The starting design was a helical minibinder of 93 residues, modeled against an archaeal TATA-box-binding protein.

Target sequence: MSKVKPIIQIENVVVSVTLNQSLDLMSVVKALPDTVEYEPEQFPGLIFRLKKPKTATLIFNSGRMVCTGAKSEDLAIKAVKRVIRELKRSGIVLIGKPEIKIQNIVASANMGGRIDLEKAVFTLGRTMYEPEQFPGLIYRMDDPKVVILLFASGKLVCTGAKREEEVKQAVYKLQKKLEEEGLITYG

Starting design: MRSKEEHLEELLDFIIAHYKEPKEPKEAINEFFKVLKSFAEDHGYEDKTYFQMLVLFAMFLLALDSKDPEFKKILLEAIIGDLDMMIEDVRNQ

Co-folded model of the target and the binder:
Amino acid sequence: MSKVKPIIQIENVVVSVTLNQSLDLMSVVKALPDTVEYEPEQFPGLIFRLKKPKTATLIFNSGRMVCTGAKSEDLAIKAVKRVIRELKRSGIVLIGKPEIKIQNIVASANMGGRIDLEKAVFTLGRTMYEPEQFPGLIYRMDDPKVVILLFASGKLVCTGAKREEEVKQAVYKLQKKLEEEGLITYG
Amino acid sequence: MRSKEEHLEELLDFIIAHYKEPKEPKEAINEFFKVLKSFAEDHGYEDKTYFQMLVLFAMFLLALDSKDPEFKKILLEAIIGDLDMMIEDVRNQ
């Protein structure tokens, strides 16, 4: 039973940056016209695209930045550092040290078995399951604090982790609970 | 049948509208469900883009649950960035 190992993949890492200074976004557009998109009439953030790692970084005139799309913590940090370096090359003088924070890690997993969602809704606690509207069961785990989309196929999406280790903790904790309650059937 | 780009642009418009003027959580979830269901009807539940939309839905649920306004804003901004990349990807197919 517990010898079935879930297959876990990191799908997205969201990082925020605080520069603590105002930015002239039009100057950035002029310096990097092929890299950035900026339509302030539609959305106040400038979009800075990277190909490697493939990411989008939203940059605001307040000096706030949000980077998304990286598939690991390491790649997410490298991406924001690359964006900051390009901003410096565009002529921006940084007053202080950028504050960089991992805000969210989203992962997927395959538990390798079928799950009885009808029974799980009453067993797992904080759940929402409306199969006429959405085939997944929404489960809010307290420790680690994550939200899990759980499907009858044994596939899941986990969000809310701040460290990659918390993803493992959440998935293995859920697996143990499902096995103990007889809610998962393997092969 | 609508294209993948049309579905993603609808979702983007919804997320930007929510970012500017948040709806009640239950109403917001139901609107996202409609977009997911509509996409799956046109393109199937096994489509790569559908899976990417599930990732966004999970992030959206997290944002709706949070009582920290800064964190909610960061998550919604991240969803917008992800949609920008997804739309570009389907245009280049």

Binder helices 3 and 4 lay across the target's largely hydrophobic β-sheet. Helix 1 reached the loop bearing target F43, helix 2 reached the loop bearing target F134, and acidic binder residues paired with target R49, K54, R64 and R140. All structures and binding effects described here were computed, and none has been checked by experiment. Each candidate was made from the best design at that point, called the baseline, and compared with it.

## Candidate 1: E70->D and I80->L

Both swaps fell in binder helix 4, where E70 formed a salt bridge with target R64 and I80 touched target F43 and L58. Carrying the pair, the binder was predicted to bind about as well as the baseline, which was retained. D70 made no steady contact and L80 kept only F43, suggesting that neither lost interaction was critical.

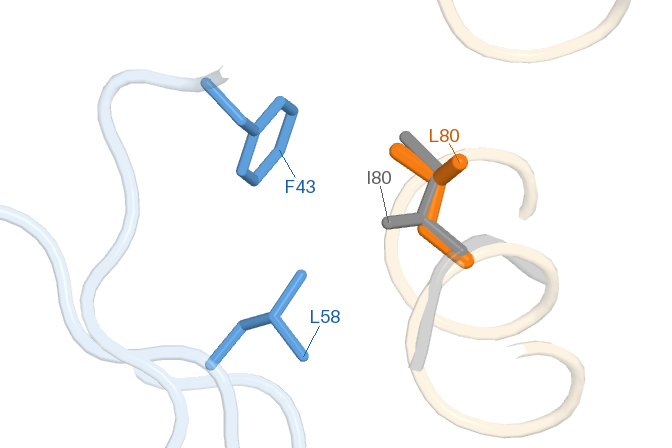
Binder I80->L beside target F43 and L58, with the old side chain in gray, the new one in orange and target residues in blue. Only one of the repeated predictions is pictured each time, with dashes for its possible hydrogen bonds; the description keeps to bonds found in a majority of the models.

## Candidate 2: F57->M

F57, in binder helix 3, rested against target F134, I138 and L149. For this variant, predicted binding persisted essentially unchanged, and the swap was dropped. M57 had no steady target contact, so the aromatic ring appeared dispensable, perhaps because neighboring binder residues covered the same patch.

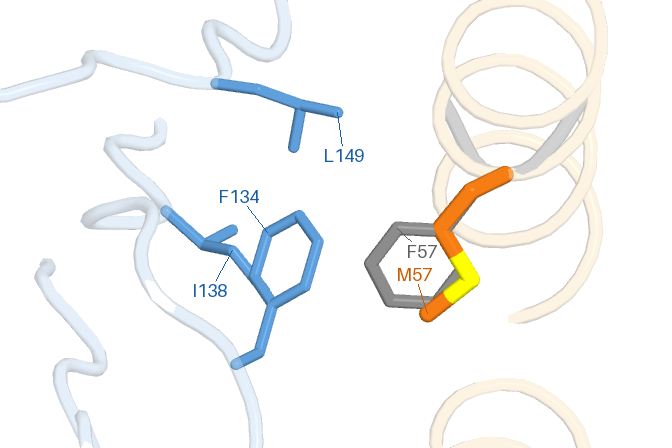
Binder F57->M with target F134, I138 and L149.

## Candidate 3: D82->I

D82, in binder helix 4, hydrogen-bonded to target N12 and T68. Incorporating isoleucine was not expected to alter affinity appreciably, so the baseline stood. I82 still touched T68, while binder M85 traded T68 for target G69. Nonpolar contact may have offset the lost hydrogen bonds.

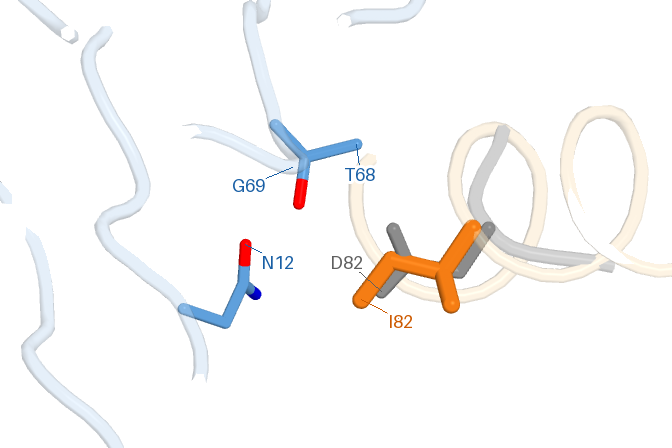
Binder D82->I with target N12, T68 and G69.

## Candidate 4: E70->W

This swap replaced the helix 4 glutamate that paired with target R64. The computed binding verdict was steady, and E70 stayed. W70 lay against R64, and binder Y45 gained contact with target P135. As with aspartate, losing this salt bridge seemed to cost little.

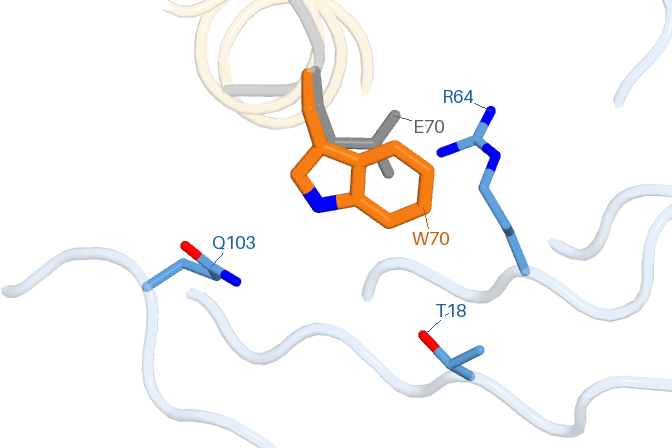
Binder E70->W with target T18, R64 and Q103.

## Candidate 5: M59->Q

M59, in binder helix 3, touched target V106. The variant's modeled grip was tighter than before, and it became the baseline. Q59 kept the V106 contact and added a hydrogen bond to target N12. Glutamine has nearly the reach of methionine, and its amide probably suited the asparagines in this part of the sheet better.

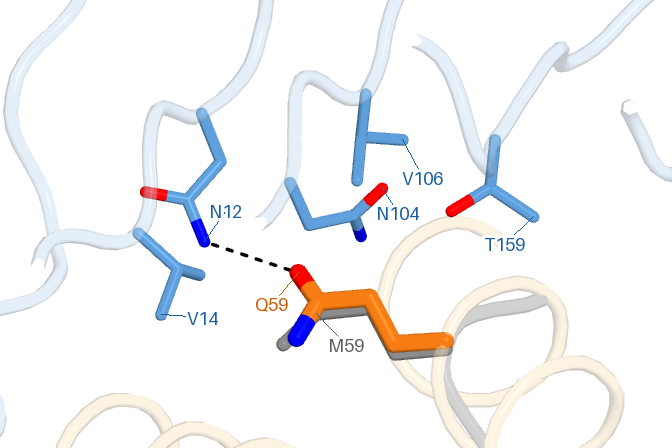
Binder M59->Q with target N12, V14, N104, V106 and T159.

## Candidate 6: E77->F

E77, in binder helix 4, lay against target L58, F60 and V66 and formed a salt bridge with R64. Carrying phenylalanine there, the design was predicted to be a far weaker binder and was rejected. F77 kept the hydrophobic contacts and reached target F43, but the salt bridge disappeared, as did the contact between binder Y19 and F43. Extra nonpolar surface apparently could not replace the charge pair.

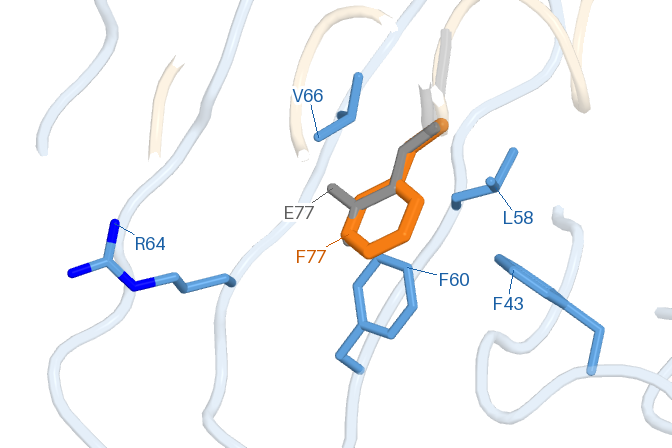
Binder E77->F with target F43, L58, F60, R64 and V66.

## Candidate 7: F33->M

F33, in binder helix 2, touched target M128, Q133 and F134. Modeled binding remained about the same, and the baseline kept phenylalanine. M33 held M128 and F134 but lost Q133, while binder L62 gained target T159. A flexible hydrophobic chain seemed to serve here as well as a ring.

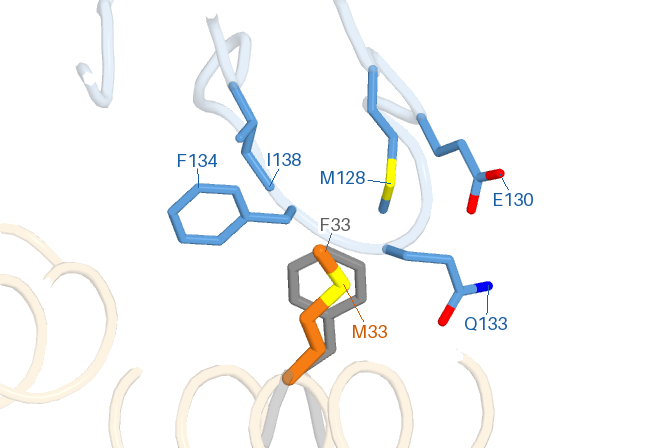
Binder F33->M with target M128, E130, Q133, F134 and I138.

## Candidate 8: L62->Q and A78->V

L62, in binder helix 3, sat against target G160, and A78, in helix 4, against target V14. Incorporating both swaps was predicted to reduce affinity sharply, and neither was kept. The complex could not be modeled with confidence, so the new contacts were unknown. Burying an amide or crowding V14 with a branched side chain could each have been responsible, but the swaps were not tested separately.

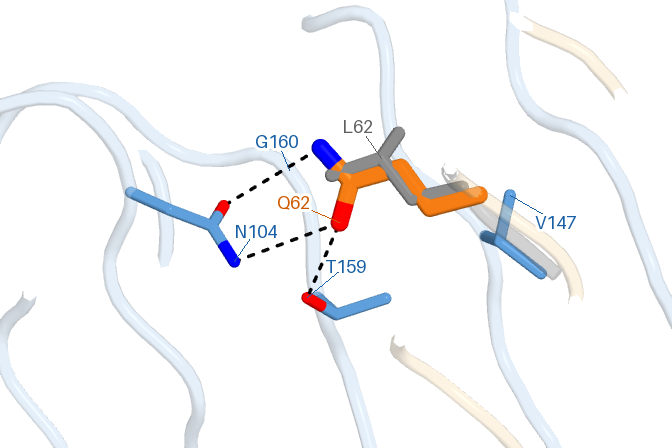
Binder L62->Q with target N104, V147, T159 and G160.

## Candidate 9: Q59->A

The baseline's Q59, in helix 3, touched target V106 and hydrogen-bonded to N12. With alanine, the computed verdict was greatly worsened binding, so glutamine remained. No reliable binding position emerged. A methyl group was probably too short to fill the space that methionine and glutamine had occupied.

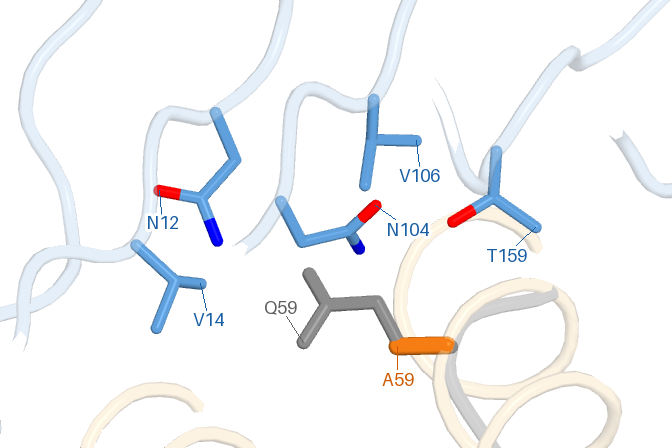
Binder Q59->A, laid onto the earlier design's pose, with target N12, V14, N104, V106 and T159.

## Candidate 10: Q59->T

Threonine replaced the same glutamine, the partner of target N12 and V106. The predicted grip was looser than the baseline's, though the loss was smaller than with alanine, and the swap was discarded. T59 only grazed target N104, V106 and T159. Polarity alone thus seemed insufficient without the length to reach the sheet.

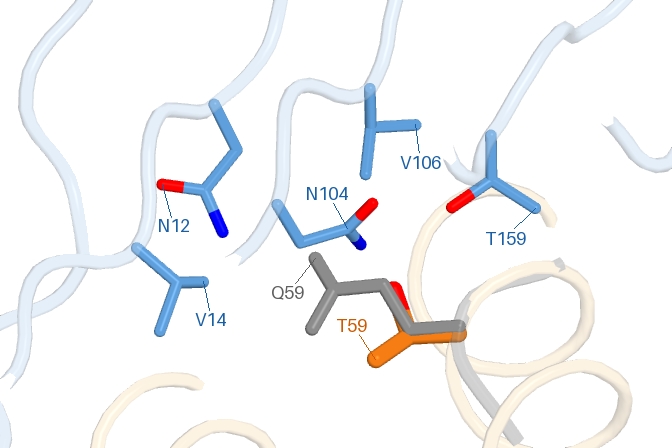
Binder Q59->T with target N12, V14, N104, V106 and T159.

## Candidate 11: F51->G

F51, in binder helix 3, touched target E11 and S108. Carrying glycine, the design was expected to bind much like the baseline, which stayed in place. G51 made no steady contact. The ring had probably gained little from lying against polar residues.

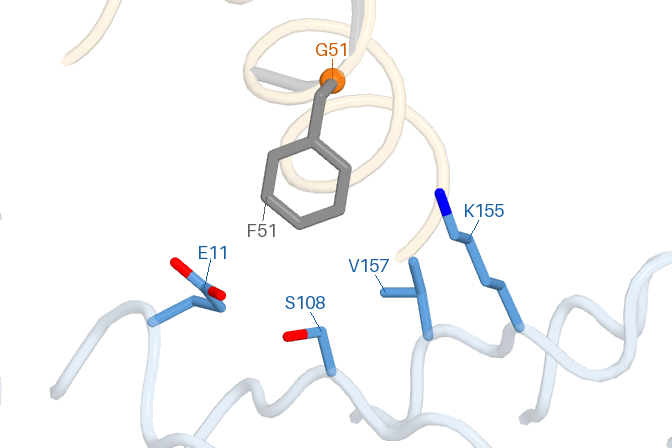
Binder F51->G with target E11, S108, K155 and V157.

## Candidate 12: H7->Y and F33->M

H7, in binder helix 1, had no steady target contact, whereas F33, in helix 2, touched target M128, Q133 and F134. For the double variant, predicted binding improved, and both swaps entered the baseline. Y7 also stayed clear of the target, M33 kept M128 and F134, and binder L62 again gained target T159. Because F33->M alone had been neutral, the gain probably required Y7, by itself or together with M33. The contacts did not explain it.

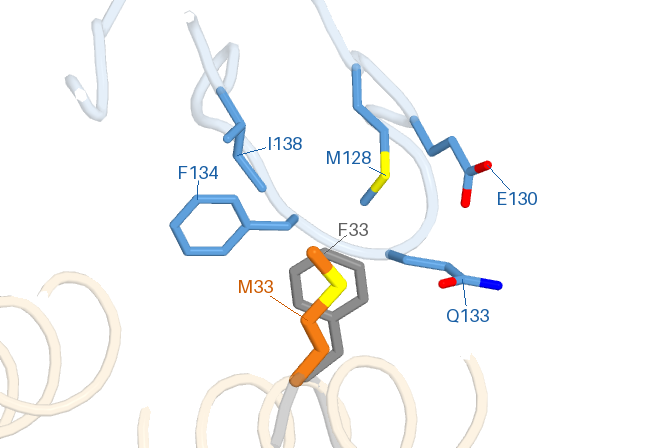
Binder F33->M with target M128, E130, Q133, F134 and I138.

## Candidate 13: L56->G

L56 sat in binder helix 3 without steadily touching the target. Incorporating glycine was predicted to reduce affinity, and leucine was retained. G56 made no contact either, but neighboring V55 lost a contact it had with target E11 in the baseline. Glycine favors helices poorly and leaves a gap where leucine stood, so it may have loosened this part of the binder.

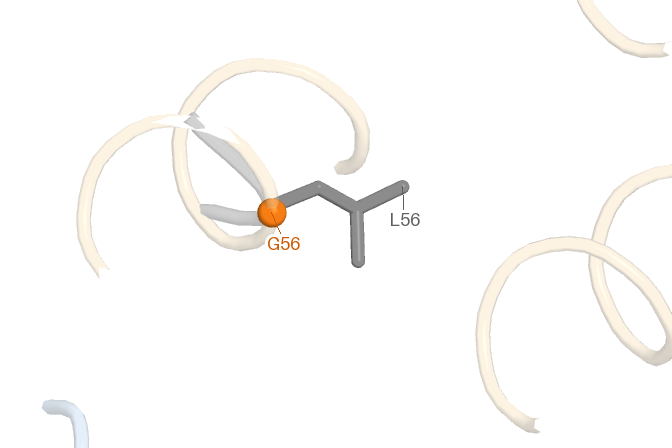
Binder L56->G, with no target residue close enough to be drawn.

## Candidate 14: E77->D

This swap shortened the helix 4 glutamate that crossed target L58, F60 and V66 to pair with R64. The computed verdict was much worse binding, and E77 stayed. D77 kept the hydrophobic contacts but not the salt bridge. Binder E70 came to rest against R64, and binder V55 lost target E11. Both replacements at position 77 broke the same charge pair, suggesting that the site needed glutamate's length as well as its charge.

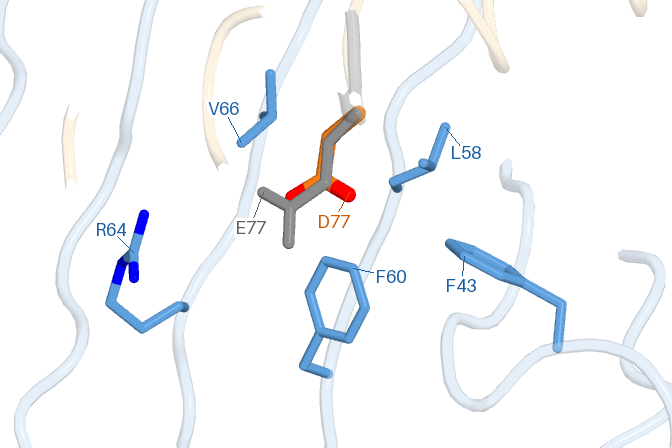
Binder E77->D with target F43, L58, F60, R64 and V66.

## Candidate 15: L61->T

L61, in binder helix 3, nestled against target I138 and V147. The variant's modeled grip was far looser, and it was set aside. T61 reached only V147, and binder V55 again lost target E11. A shorter, more polar side chain probably left this hydrophobic patch poorly covered.

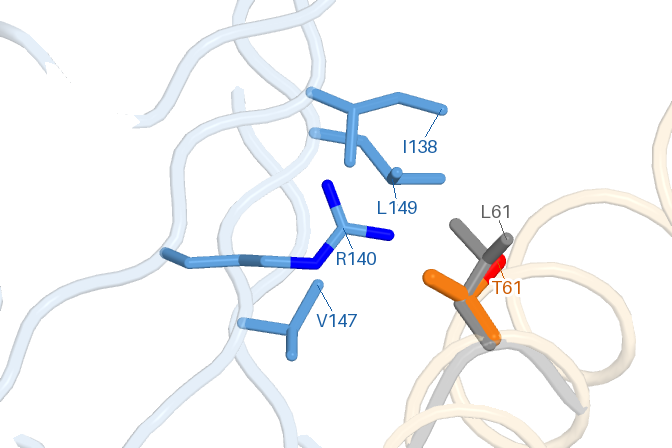
Binder L61->T with target I138, R140, V147 and L149.

## Candidate 16: V55->L

V55, in binder helix 3, touched target E11 and V106. Carrying leucine, the design was predicted to be a stronger binder and became the baseline. L55 kept both contacts and extended to target V157, while binder I16 gained target F43. Leucine's longer reach and greater helix preference probably helped. Binder Q59 lost its hydrogen bond to target N12, so that bond was apparently not essential in this setting.

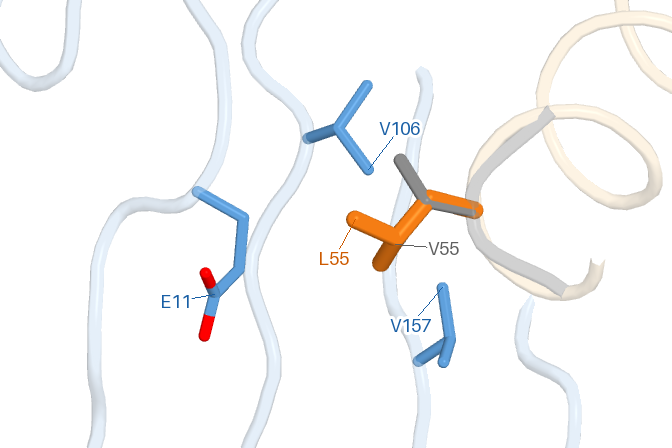
Binder V55->L with target E11, V106 and V157.

## Final design

Candidate 16 was the best design overall, carrying H7->Y, F33->M, V55->L and M59->Q. Its interface was modeled with confidence, and it was predicted to bind far better than the starting design.

Final sequence: MRSKEEYLEELLDFIIAHYKEPKEPKEAINEFMKVLKSFAEDHGYEDKTYFQMLLLFAQFLLALDSKDPEFKKILLEAIIGDLDMMIEDVRNQ

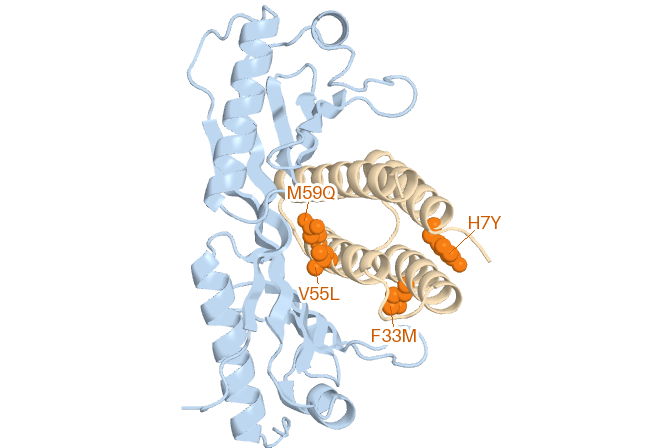
The final complex, with the target in pale blue, the binder in pale orange and the side chains that differ from the start as orange spheres.

## What the predictions favored

The predictions favored an intact helix 3 with side chains long enough to reach the target's sheet. Leucine suited binder position 55, against target V106 and V157, and position 61, against target I138 and V147. Position 59 did best with a long, polar-tipped glutamine beside target V106. In helix 4, position 77 favored a glutamate spanning target L58, F60 and V66 to pair with R64. Away from the interface, Y7 was favored in combination with M33, for reasons that remained unclear.

Binder positions 33, 51, 57, 70, 80 and 82 tolerated the swaps tried, so a visible contact did not always matter to predicted binding. The changes to avoid were short side chains at 59, threonine at 61, aspartate or phenylalanine at 77, glycine at 56, and Q62 combined with V78.